# Substitutions in a nanobody designed against an RNA binding protein

Target, an RNA binding protein: MDILGYVVQQRVVINLKSGTAVMGVVTAKKRTFCIVRDAEVVEPGAHPVRADGEVLIERADIDYIQLPERR

Starting nanobody, numbered sequentially along the chain: QVQLVESGGGLVQAGASLRLSCAASGSTSGGYTYYMGWYRQAPGKQRELVAAININSGSTNYADSVKGRFTISRDRAKNMVYLQMNSLKPEDTAVYYCNFIAVNYEGYSESWGQGTQVTVSS

The two are predicted to dock like this:
């Protein structure tokens, strides 16, 4: 079981090693990347940008993934 | 509902240094990743980025016009960010605004301070 398989079909915040945050739904995982839809991207000093379509994120660029608290 | 309070502005002569502080208080619903930054606006001009930082990672972004002179830093324990402004020039004269962005899985929220005046005389 890998980290991307755990989050497929869930809305998450993906924190990249660069300091960029991507919020959205992980719709699929591939060997070296994942696919995120309904995404918004946040970077230091820039207003959040909604991404049309799909955002592909390399596994190697991911620092950690935050999930919502379940209750 | 994050409240931002800026301090440290004032009147200084060219070549001087000044340190701005921004205190963040309150809470965001379910926020996970936080960004803070400084923007400035001179009369008759558009608000522009000065410096910003990812509070969680420490990653920074600076406007080209301030690189090498200004440094943004954070104190996570005090929920503070600072802007150290060295080698100030008259063109740095502006109202400086603190900005806060909180990101969670549902979206983001953005807050602005009321601004602090920095005036650099020749």
């Amino acid at each position: 079981m890998d980290i991307l398989g755990y989050v497929v079909q869930q809305r998450v915040v993906i924190n990249l090693k660069s300091g960029t945050a991507v919020m959205g739904v992980v719709t699929a995982k591939k060997r070296t990347f994942c696919i995120v839809r309904d995404a918004e991207v946040v970077e230091p000093g820039a207003h959040p940008v909604r991404a049309d379509g799909e955002v592909l994120i390399e596994r190697a660029d991911i620092d950690y993934i935050q999930l919502p608290e379940r209750r | 509902q994050v409240q931002l309070v800026e301090s440290g502005g004032g009147l200084v002569q060219a070549g001087a240094s000044l340190r701005l502080s921004c205190a963040a208080s309150g809470s965001t619903s379910g926020g996970y990743t936080y960004y803070m930054g400084w923007y400035r606006q001179a009369p008759g001009k558009q608000r522009e980025l000065v410096a910003a930082i990812n509070i969680n990672s420490g990653s920074t972004n600076y406007a080209d016009s301030v690189k090498g002179r200004f440094t943004i830093s954070r104190d996570r324990a005090k929920n503070m960010v600072y802007l150290q402004m060295n080698s100030l020039k008259p063109e740095d004269t502006a109202v400086y605004y603190c900005n806060f962005i909180a990101v969670n899985y549902e979206g983001y929220s953005e807050s602005w301070g009321q601004g602090t005046q920095v005036t650099v005389s020749s």

All structures and outcomes were computed predictions, and none was tested by experiment.

## 1. Position 108

With serine in place of Tyr108 in CDR3, the nanobody was predicted to bind better, and this variant became the incumbent. The tyrosine had rested against target Glu40 and Pro48. Serine still touched the proline and formed a hydrogen bond to the glutamate, so a small hydroxyl donor may have suited that carboxylate in this background.

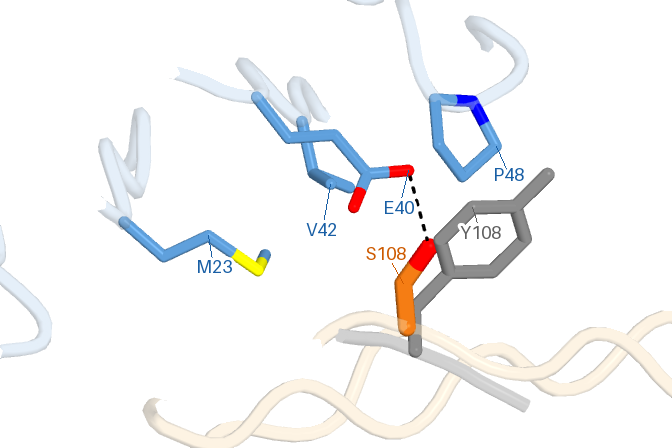
Serine (orange) in place of nanobody Tyr108 (gray), with target Met23, Glu40, Val42 and Pro48 in blue. Only one of the repeated predictions is pictured each time, with dashes for its possible hydrogen bonds; the description keeps to bonds found in a majority of the models.

## 2. Positions 35 and 105

Arginine in place of Tyr35 in CDR1, with aspartate in place of Tyr105 in CDR3, made predicted binding far worse, and the incumbent stood. Tyr35 had covered target Ala21 and Val42 through Pro44, while Tyr105 had met target Arg11, Val12 and Pro68. The variant could not be placed reliably. Burying arginine against a largely nonpolar patch was one possible cause, but the substitutions were not tested apart.

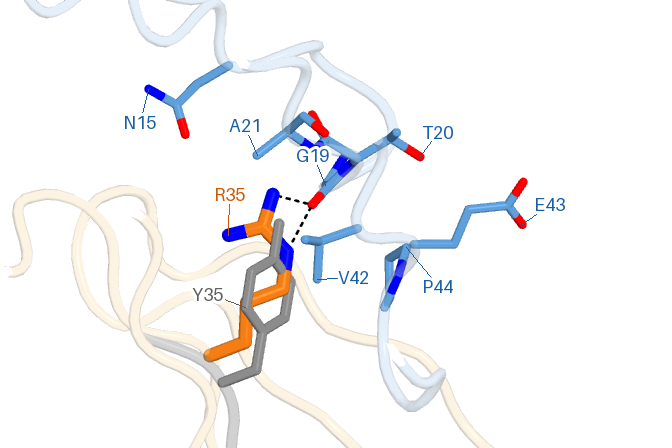
Arginine in place of nanobody Tyr35, near target Gly19, Ala21, Val42, Glu43 and Pro44.

## 3. Positions 35 and 59

A variant with phenylalanine in place of Tyr35 and isoleucine in place of Ser59 in CDR2 was predicted to bind better and replaced the incumbent. Phenylalanine gave up hydrogen bonds to the backbone of target Gly19, Ala21 and Val42 but preserved the ring's packing. Isoleucine traded a hydrogen bond to the target's Ser18 backbone for packing against Ser18 and Gly19, and nanobody Tyr32 gained contact with target Val13. Together, the changes apparently more than repaid the lost bonds.

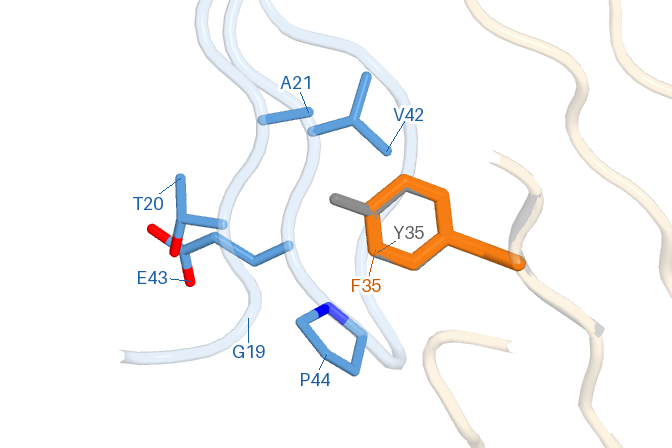
Phenylalanine in place of nanobody Tyr35, near target Gly19, Ala21, Val42, Glu43 and Pro44.

## 4. Positions 59 and 110

Glutamine in place of Ile59, with phenylalanine in place of Glu110 in CDR3, gave a design predicted to bind worse, and neither was kept. Glutamine still lay against target Ser18 and Gly19. Phenylalanine touched target His47 but could not reproduce the glutamate's hydrogen bond to it, and nanobody Trp112 lost contact with that histidine. Either these losses or the greater polarity at position 59 could have been responsible.

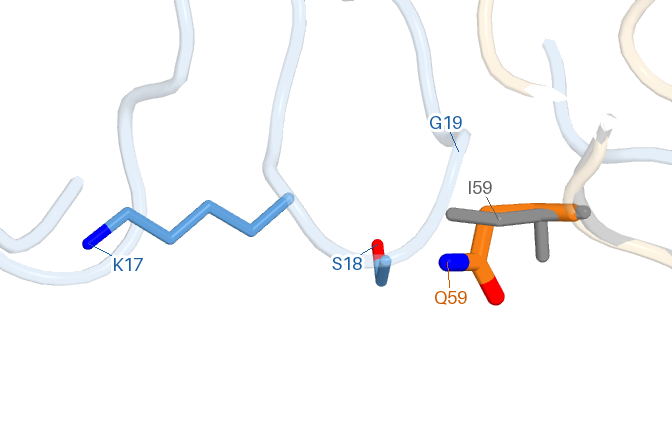
Glutamine in place of nanobody Ile59, beside target Lys17, Ser18 and Gly19.

## 5. Positions 35 and 53

This step put isoleucine in place of Phe35 and valine in place of Ile53 in CDR2, and the result was predicted to bind worse. Ile35 reached target Val42 and Pro44 but missed Ala21 and Glu43, which the ring had covered. Position 53 lost only a marginal contact with target Pro44, making the missing ring the likelier cause. The incumbent was retained.

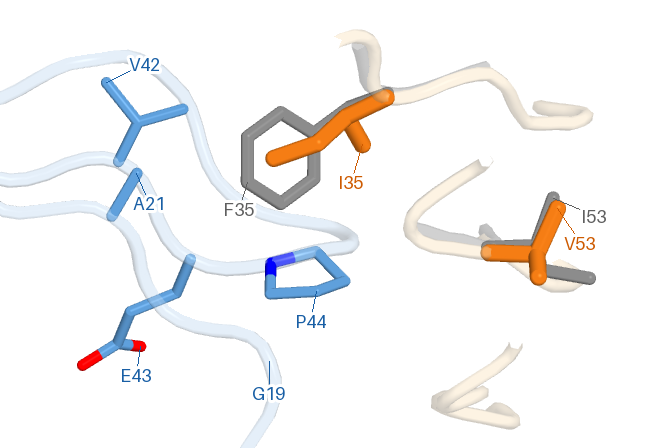
Isoleucine in place of nanobody Phe35 and valine in place of Ile53, near target Ala21, Val42 and Pro44.

## 6. Positions 61 and 110

Lysine in place of Asn61 in CDR2 and aspartate in place of Glu110 left predicted binding about the same, so the incumbent stayed. Lysine remained against target Pro44 without the asparagine's hydrogen bond to its backbone, while the shorter acid preserved the hydrogen bond to target His47. The bond from position 61 therefore appeared dispensable in this pairing.

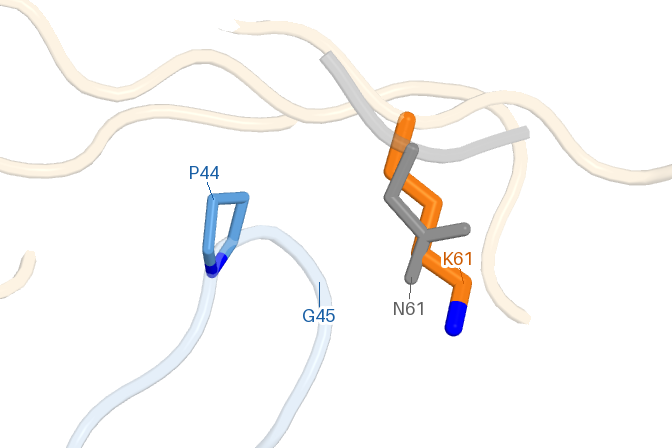
Lysine in place of nanobody Asn61, beside target Pro44 and Gly45.

## 7. Positions 52 and 105

With tyrosine in place of Ala52 in CDR2 and glutamate in place of Tyr105, the nanobody was predicted to bind far worse, and both were discarded. Glutamate retained the tyrosine's target neighbours and added a backbone hydrogen bond to target Arg11. Tyr52 extended beyond target Pro44 to Gly45, while nanobody Phe35 lost target Glu43. The bulky ring may have displaced this target loop, although its effect was not isolated.

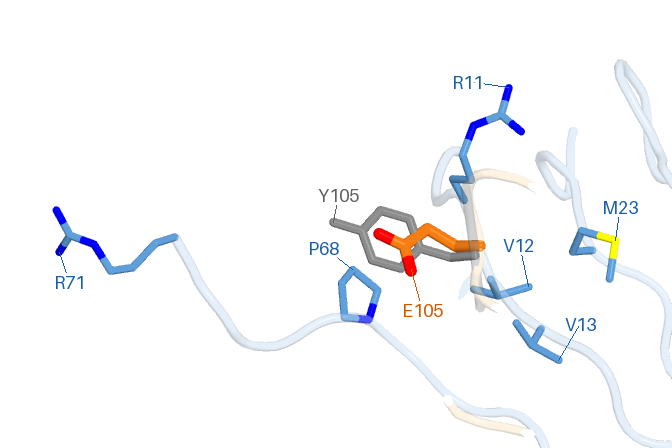
Glutamate in place of nanobody Tyr105, near target Arg11, Val12, Pro68 and Arg71.

## 8. Position 35

On its own, leucine in place of Phe35 yielded a variant predicted to bind far worse than the incumbent, which remained. Leucine held target Val42 and Pro44 but lost Ala21 and Glu43. Packing also lapsed between nanobody Tyr32 and target Val13, and between nanobody Asn61 and target Pro44. Hydrophobicity alone seemed insufficient where a broad, flat ring had spanned the patch.

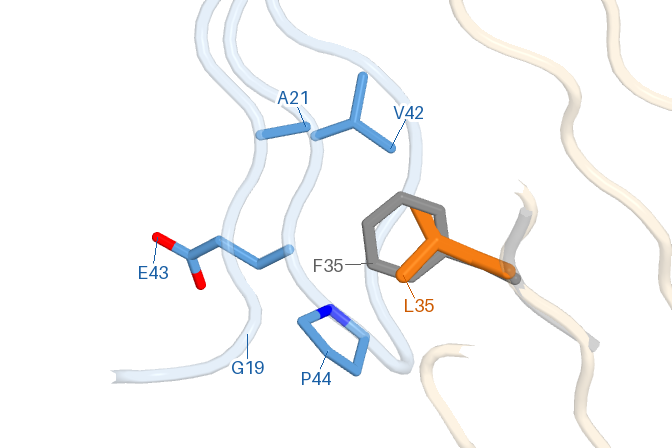
Leucine in place of nanobody Phe35, near target Ala21, Val42, Glu43 and Pro44.

## 9. Positions 57 and 105

Glutamine in place of Ser57 in CDR2 and aspartate in place of Tyr105 produced a new incumbent, predicted to bind better. Serine had only grazed target Gly19, whereas the longer glutamine hydrogen-bonded to target Asp63 and the Leu16 backbone and lay against Tyr64. Aspartate kept contact with target Arg11, Val12 and Pro68 and added a backbone hydrogen bond to Arg11, whose positive charge may have suited it. Either substitution could have supplied the gain, but the tolerance of aspartate here pointed to Arg35 as the main liability in step 2.

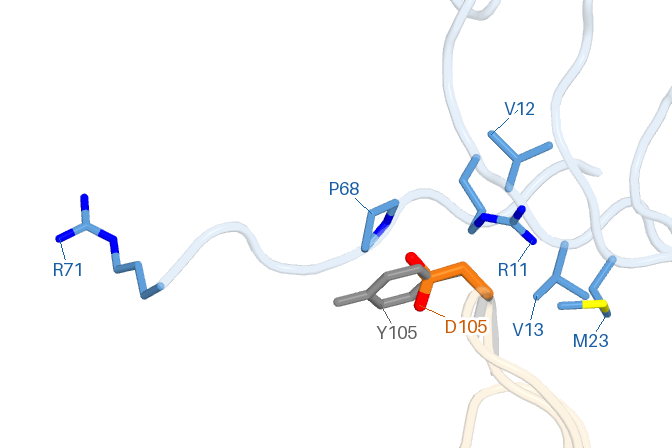
Aspartate in place of nanobody Tyr105, near target Arg11, Val12, Pro68 and Arg71.

## 10. Positions 31 and 108

Asparagine in place of Gly31 in CDR1, with tyrosine in place of Ser108, made little difference to predicted binding and was not adopted. Neither residue at position 31 engaged the target steadily. Tyrosine exchanged the hydrogen bond to target Glu40 for packing. Nanobody Ile101 lost target Val42, and nanobody Glu110 and Trp112 lost target His47, all without evident net cost.

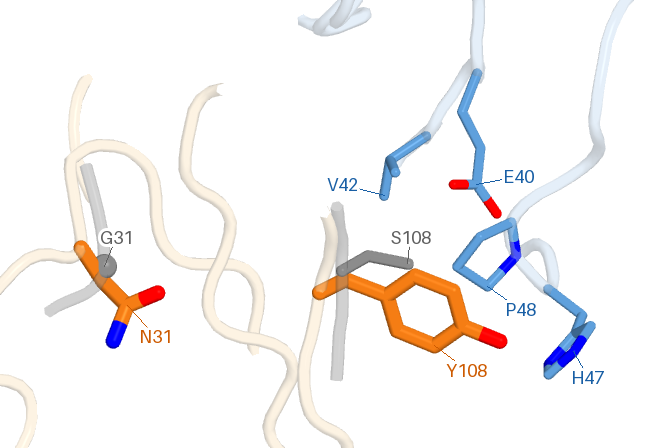
Tyrosine in place of nanobody Ser108 and asparagine in place of Gly31, with target Glu40, His47 and Pro48.

## 11. Positions 28 and 108

A design carrying isoleucine in place of Thr28 in CDR1 and tyrosine in place of Ser108 was predicted to bind about as well as the incumbent, which was kept. Position 28 had no stable target contact before or after. Tyrosine lay against target Met23, Glu40, His47 and Pro48 and hydrogen-bonded to His47, but nanobody Tyr32 lost its hold on target Gln66 and Pro68. Gains and losses may have cancelled.

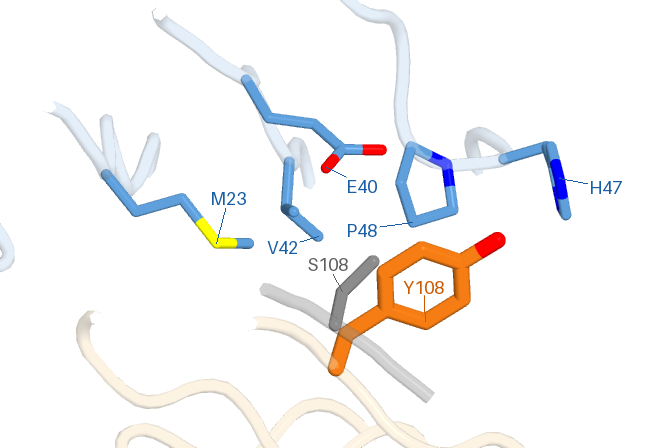
Tyrosine in place of nanobody Ser108, near target Met23, Glu40, His47 and Pro48.

## 12. Positions 35 and 54

Combining isoleucine in place of Phe35 with alanine in place of Asn54 in CDR2 gave far worse predicted binding, and the pair was dropped. Isoleucine again reached only target Val42 and Pro44. Alanine could not maintain the asparagine's hydrogen bond to the target's Gly19 backbone. Both losses plausibly contributed, and a new bond from nanobody Asn56 to target Tyr64 did not compensate.

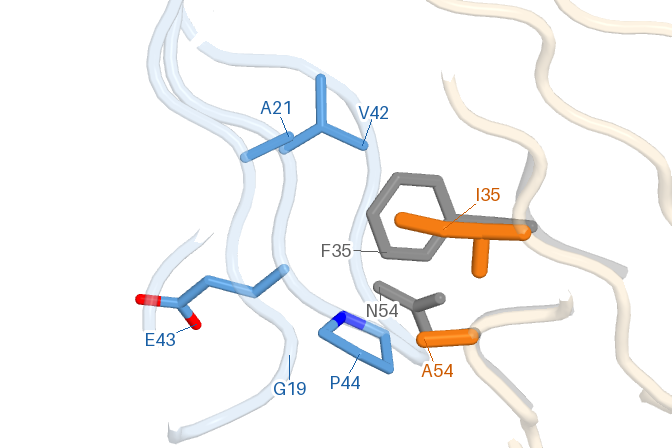
Isoleucine in place of nanobody Phe35 and alanine in place of Asn54, near target Gly19, Val42 and Pro44.

## 13. Positions 35 and 101

Given leucine in place of Phe35 and proline in place of Ile101 in CDR3, the nanobody was predicted to bind far worse, leaving the incumbent unchanged. Ile101 had contacted target Val42 and Pro48, next to the ring's patch. No dependable arrangement of the new complex emerged, so its contacts could not be read. Leucine alone had already been costly, and proline may also have distorted the CDR3 backbone.

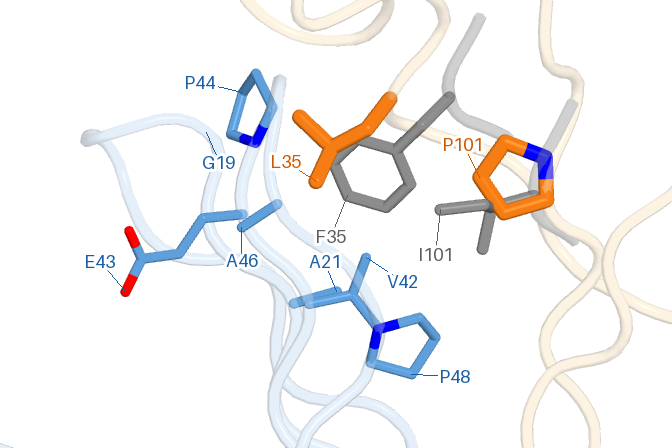
Leucine in place of nanobody Phe35 and proline in place of Ile101, overlaid on the incumbent's pose near target Val42, Pro44 and Pro48.

## 14. Position 52

Lysine in place of Ala52 was enough to give a design predicted to bind far worse, and it was rejected. Contact at this position shifted from target Pro44 to Gly45. Nanobody Phe35 lost target Glu43, nanobody Tyr39 lost its hydrogen bond to the target's Gly45 backbone, and nanobody Gln57 left target Tyr64. As with tyrosine in step 7, the pattern suggested too little room for a large side chain beside the proline.

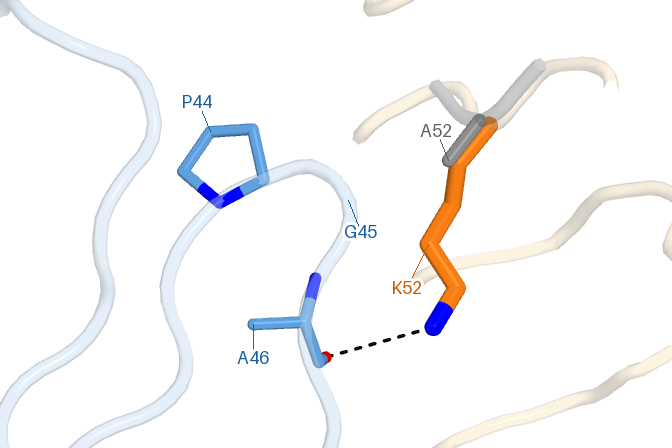
Lysine in place of nanobody Ala52, beside target Pro44, Gly45 and Ala46.

## 15. Positions 106 and 108

Two CDR3 substitutions, leucine in place of Glu106 and tyrosine in place of Ser108, led to better predicted binding and were carried forward. Glutamate had scarcely reached target Arg11, whereas leucine settled against target Arg71, whose side chain offers a nonpolar stretch as well as a charge. Tyrosine rested on target Glu40 and Pro48. Nanobody Tyr39 gained packing, while Gln57, Ile101 and Trp112 lost some. Since Tyr108 had featured in two neutral steps, leucine was the likelier contributor, though it was never tested alone.

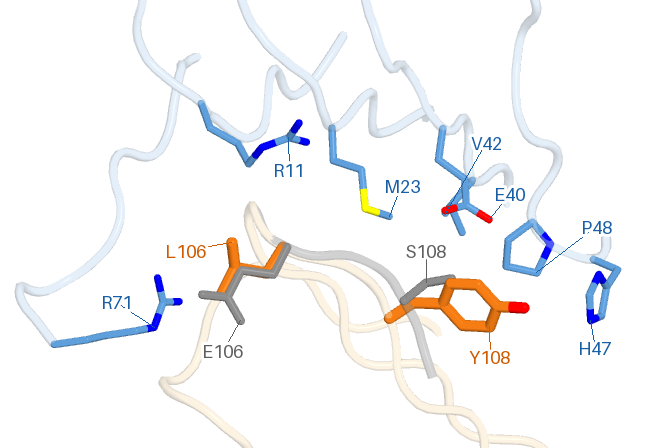
Tyrosine in place of nanobody Ser108 and leucine in place of Glu106, near target Arg11, Glu40, Pro48 and Arg71.

## 16. Positions 52 and 101

The variant with glutamine in place of Ala52 and tryptophan in place of Ile101 was predicted to bind far worse and was set aside. The original residues had touched target Pro44 and Pro48, respectively, but the new complex was too uncertain for contacts to be assigned. Crowding of this target loop was a reasonable inference, consistent with the other enlargements at position 52.

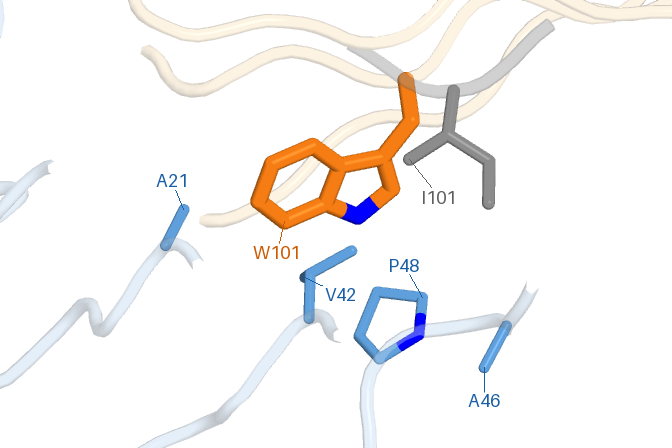
Tryptophan in place of nanobody Ile101, with target Ala21, Val42, Ala46 and Pro48.

## 17. Position 32

With methionine in place of Tyr32 in CDR1, the design was predicted to bind better and became the incumbent. Methionine preserved the backbone hydrogen bond to target Gln66 and the packing against Gln66 and Pro68, and also reached target Val13 and Leu67. Its flexible, nonpolar chain probably fitted this surface more closely than the rigid ring. Nanobody Asn56 also gained a hydrogen bond to target Tyr64.

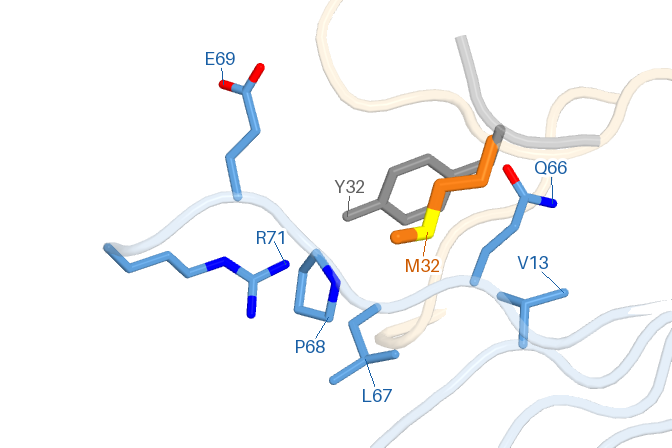
Methionine in place of nanobody Tyr32, near target Val13, Gln66, Leu67 and Pro68.

## 18. Position 104

Serine in place of Asn104 in CDR3 left predicted binding essentially level, and the incumbent was retained. Both residues merely brushed target Val13 and Met23, which may explain the indifference. An added contact between nanobody Tyr108 and target Met23 brought no apparent benefit.

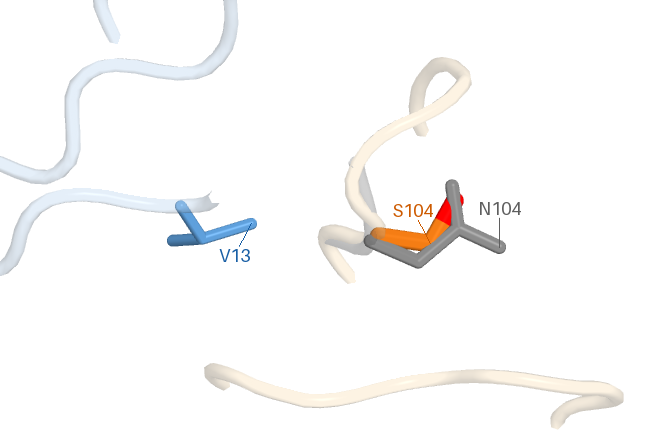
Serine in place of nanobody Asn104, beside target Val13.

## The resulting design and what the predictions favored

The best design came from step 17 and was predicted to bind far better than the starting nanobody. It differed by Met32, Phe35, Gln57, Ile59, Asp105 and Leu106, with position 108 back at tyrosine.

Final sequence: QVQLVESGGGLVQAGASLRLSCAASGSTSGGMTYFMGWYRQAPGKQRELVAAININQGITNYADSVKGRFTISRDRAKNMVYLQMNSLKPEDTAVYYCNFIAVNDLGYSESWGQGTQVTVSS

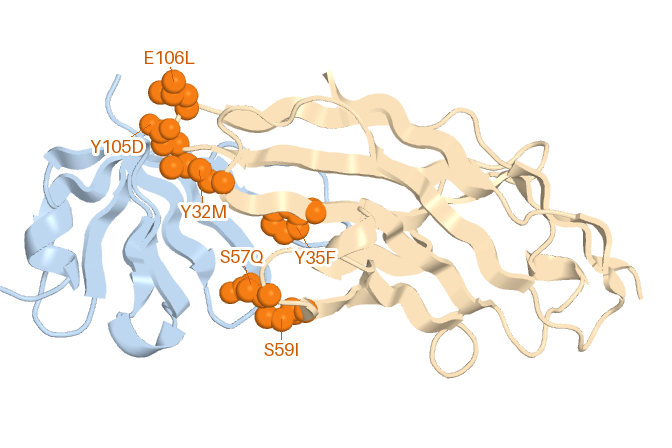
The whole final complex, with the target pale blue, the nanobody pale orange and side chains that differ from the start as orange spheres.

The predictions favored an aromatic ring at nanobody position 35, spanning target Ala21 and Val42 through Pro44, with a small alanine at position 52 leaving room for that loop. They also favored flexible, nonpolar methionine at position 32, against target Val13, Leu67 and Pro68.

Other preferences rested on paired substitutions. In CDR2, these were a long polar side chain at 57, reaching target Leu16 and Asp63, and a nonpolar one at 59. In CDR3, they were aspartate at 105, which formed a salt bridge with target Arg71 in the final model, and leucine at 106 against the same arginine. Nanobody Thr33, Tyr39 and Asn54 supplied hydrogen bonds, and Leu49, Ile101 and Val103 supplied packing, although none was varied alone. Positions 28, 31, 61, 104 and 108 appeared tolerant of the residues tried.

The predictions argued most strongly against replacing the ring at nanobody position 35 with an aliphatic or positively charged side chain, and against enlarging position 52. Every variant that did either was predicted to bind worse.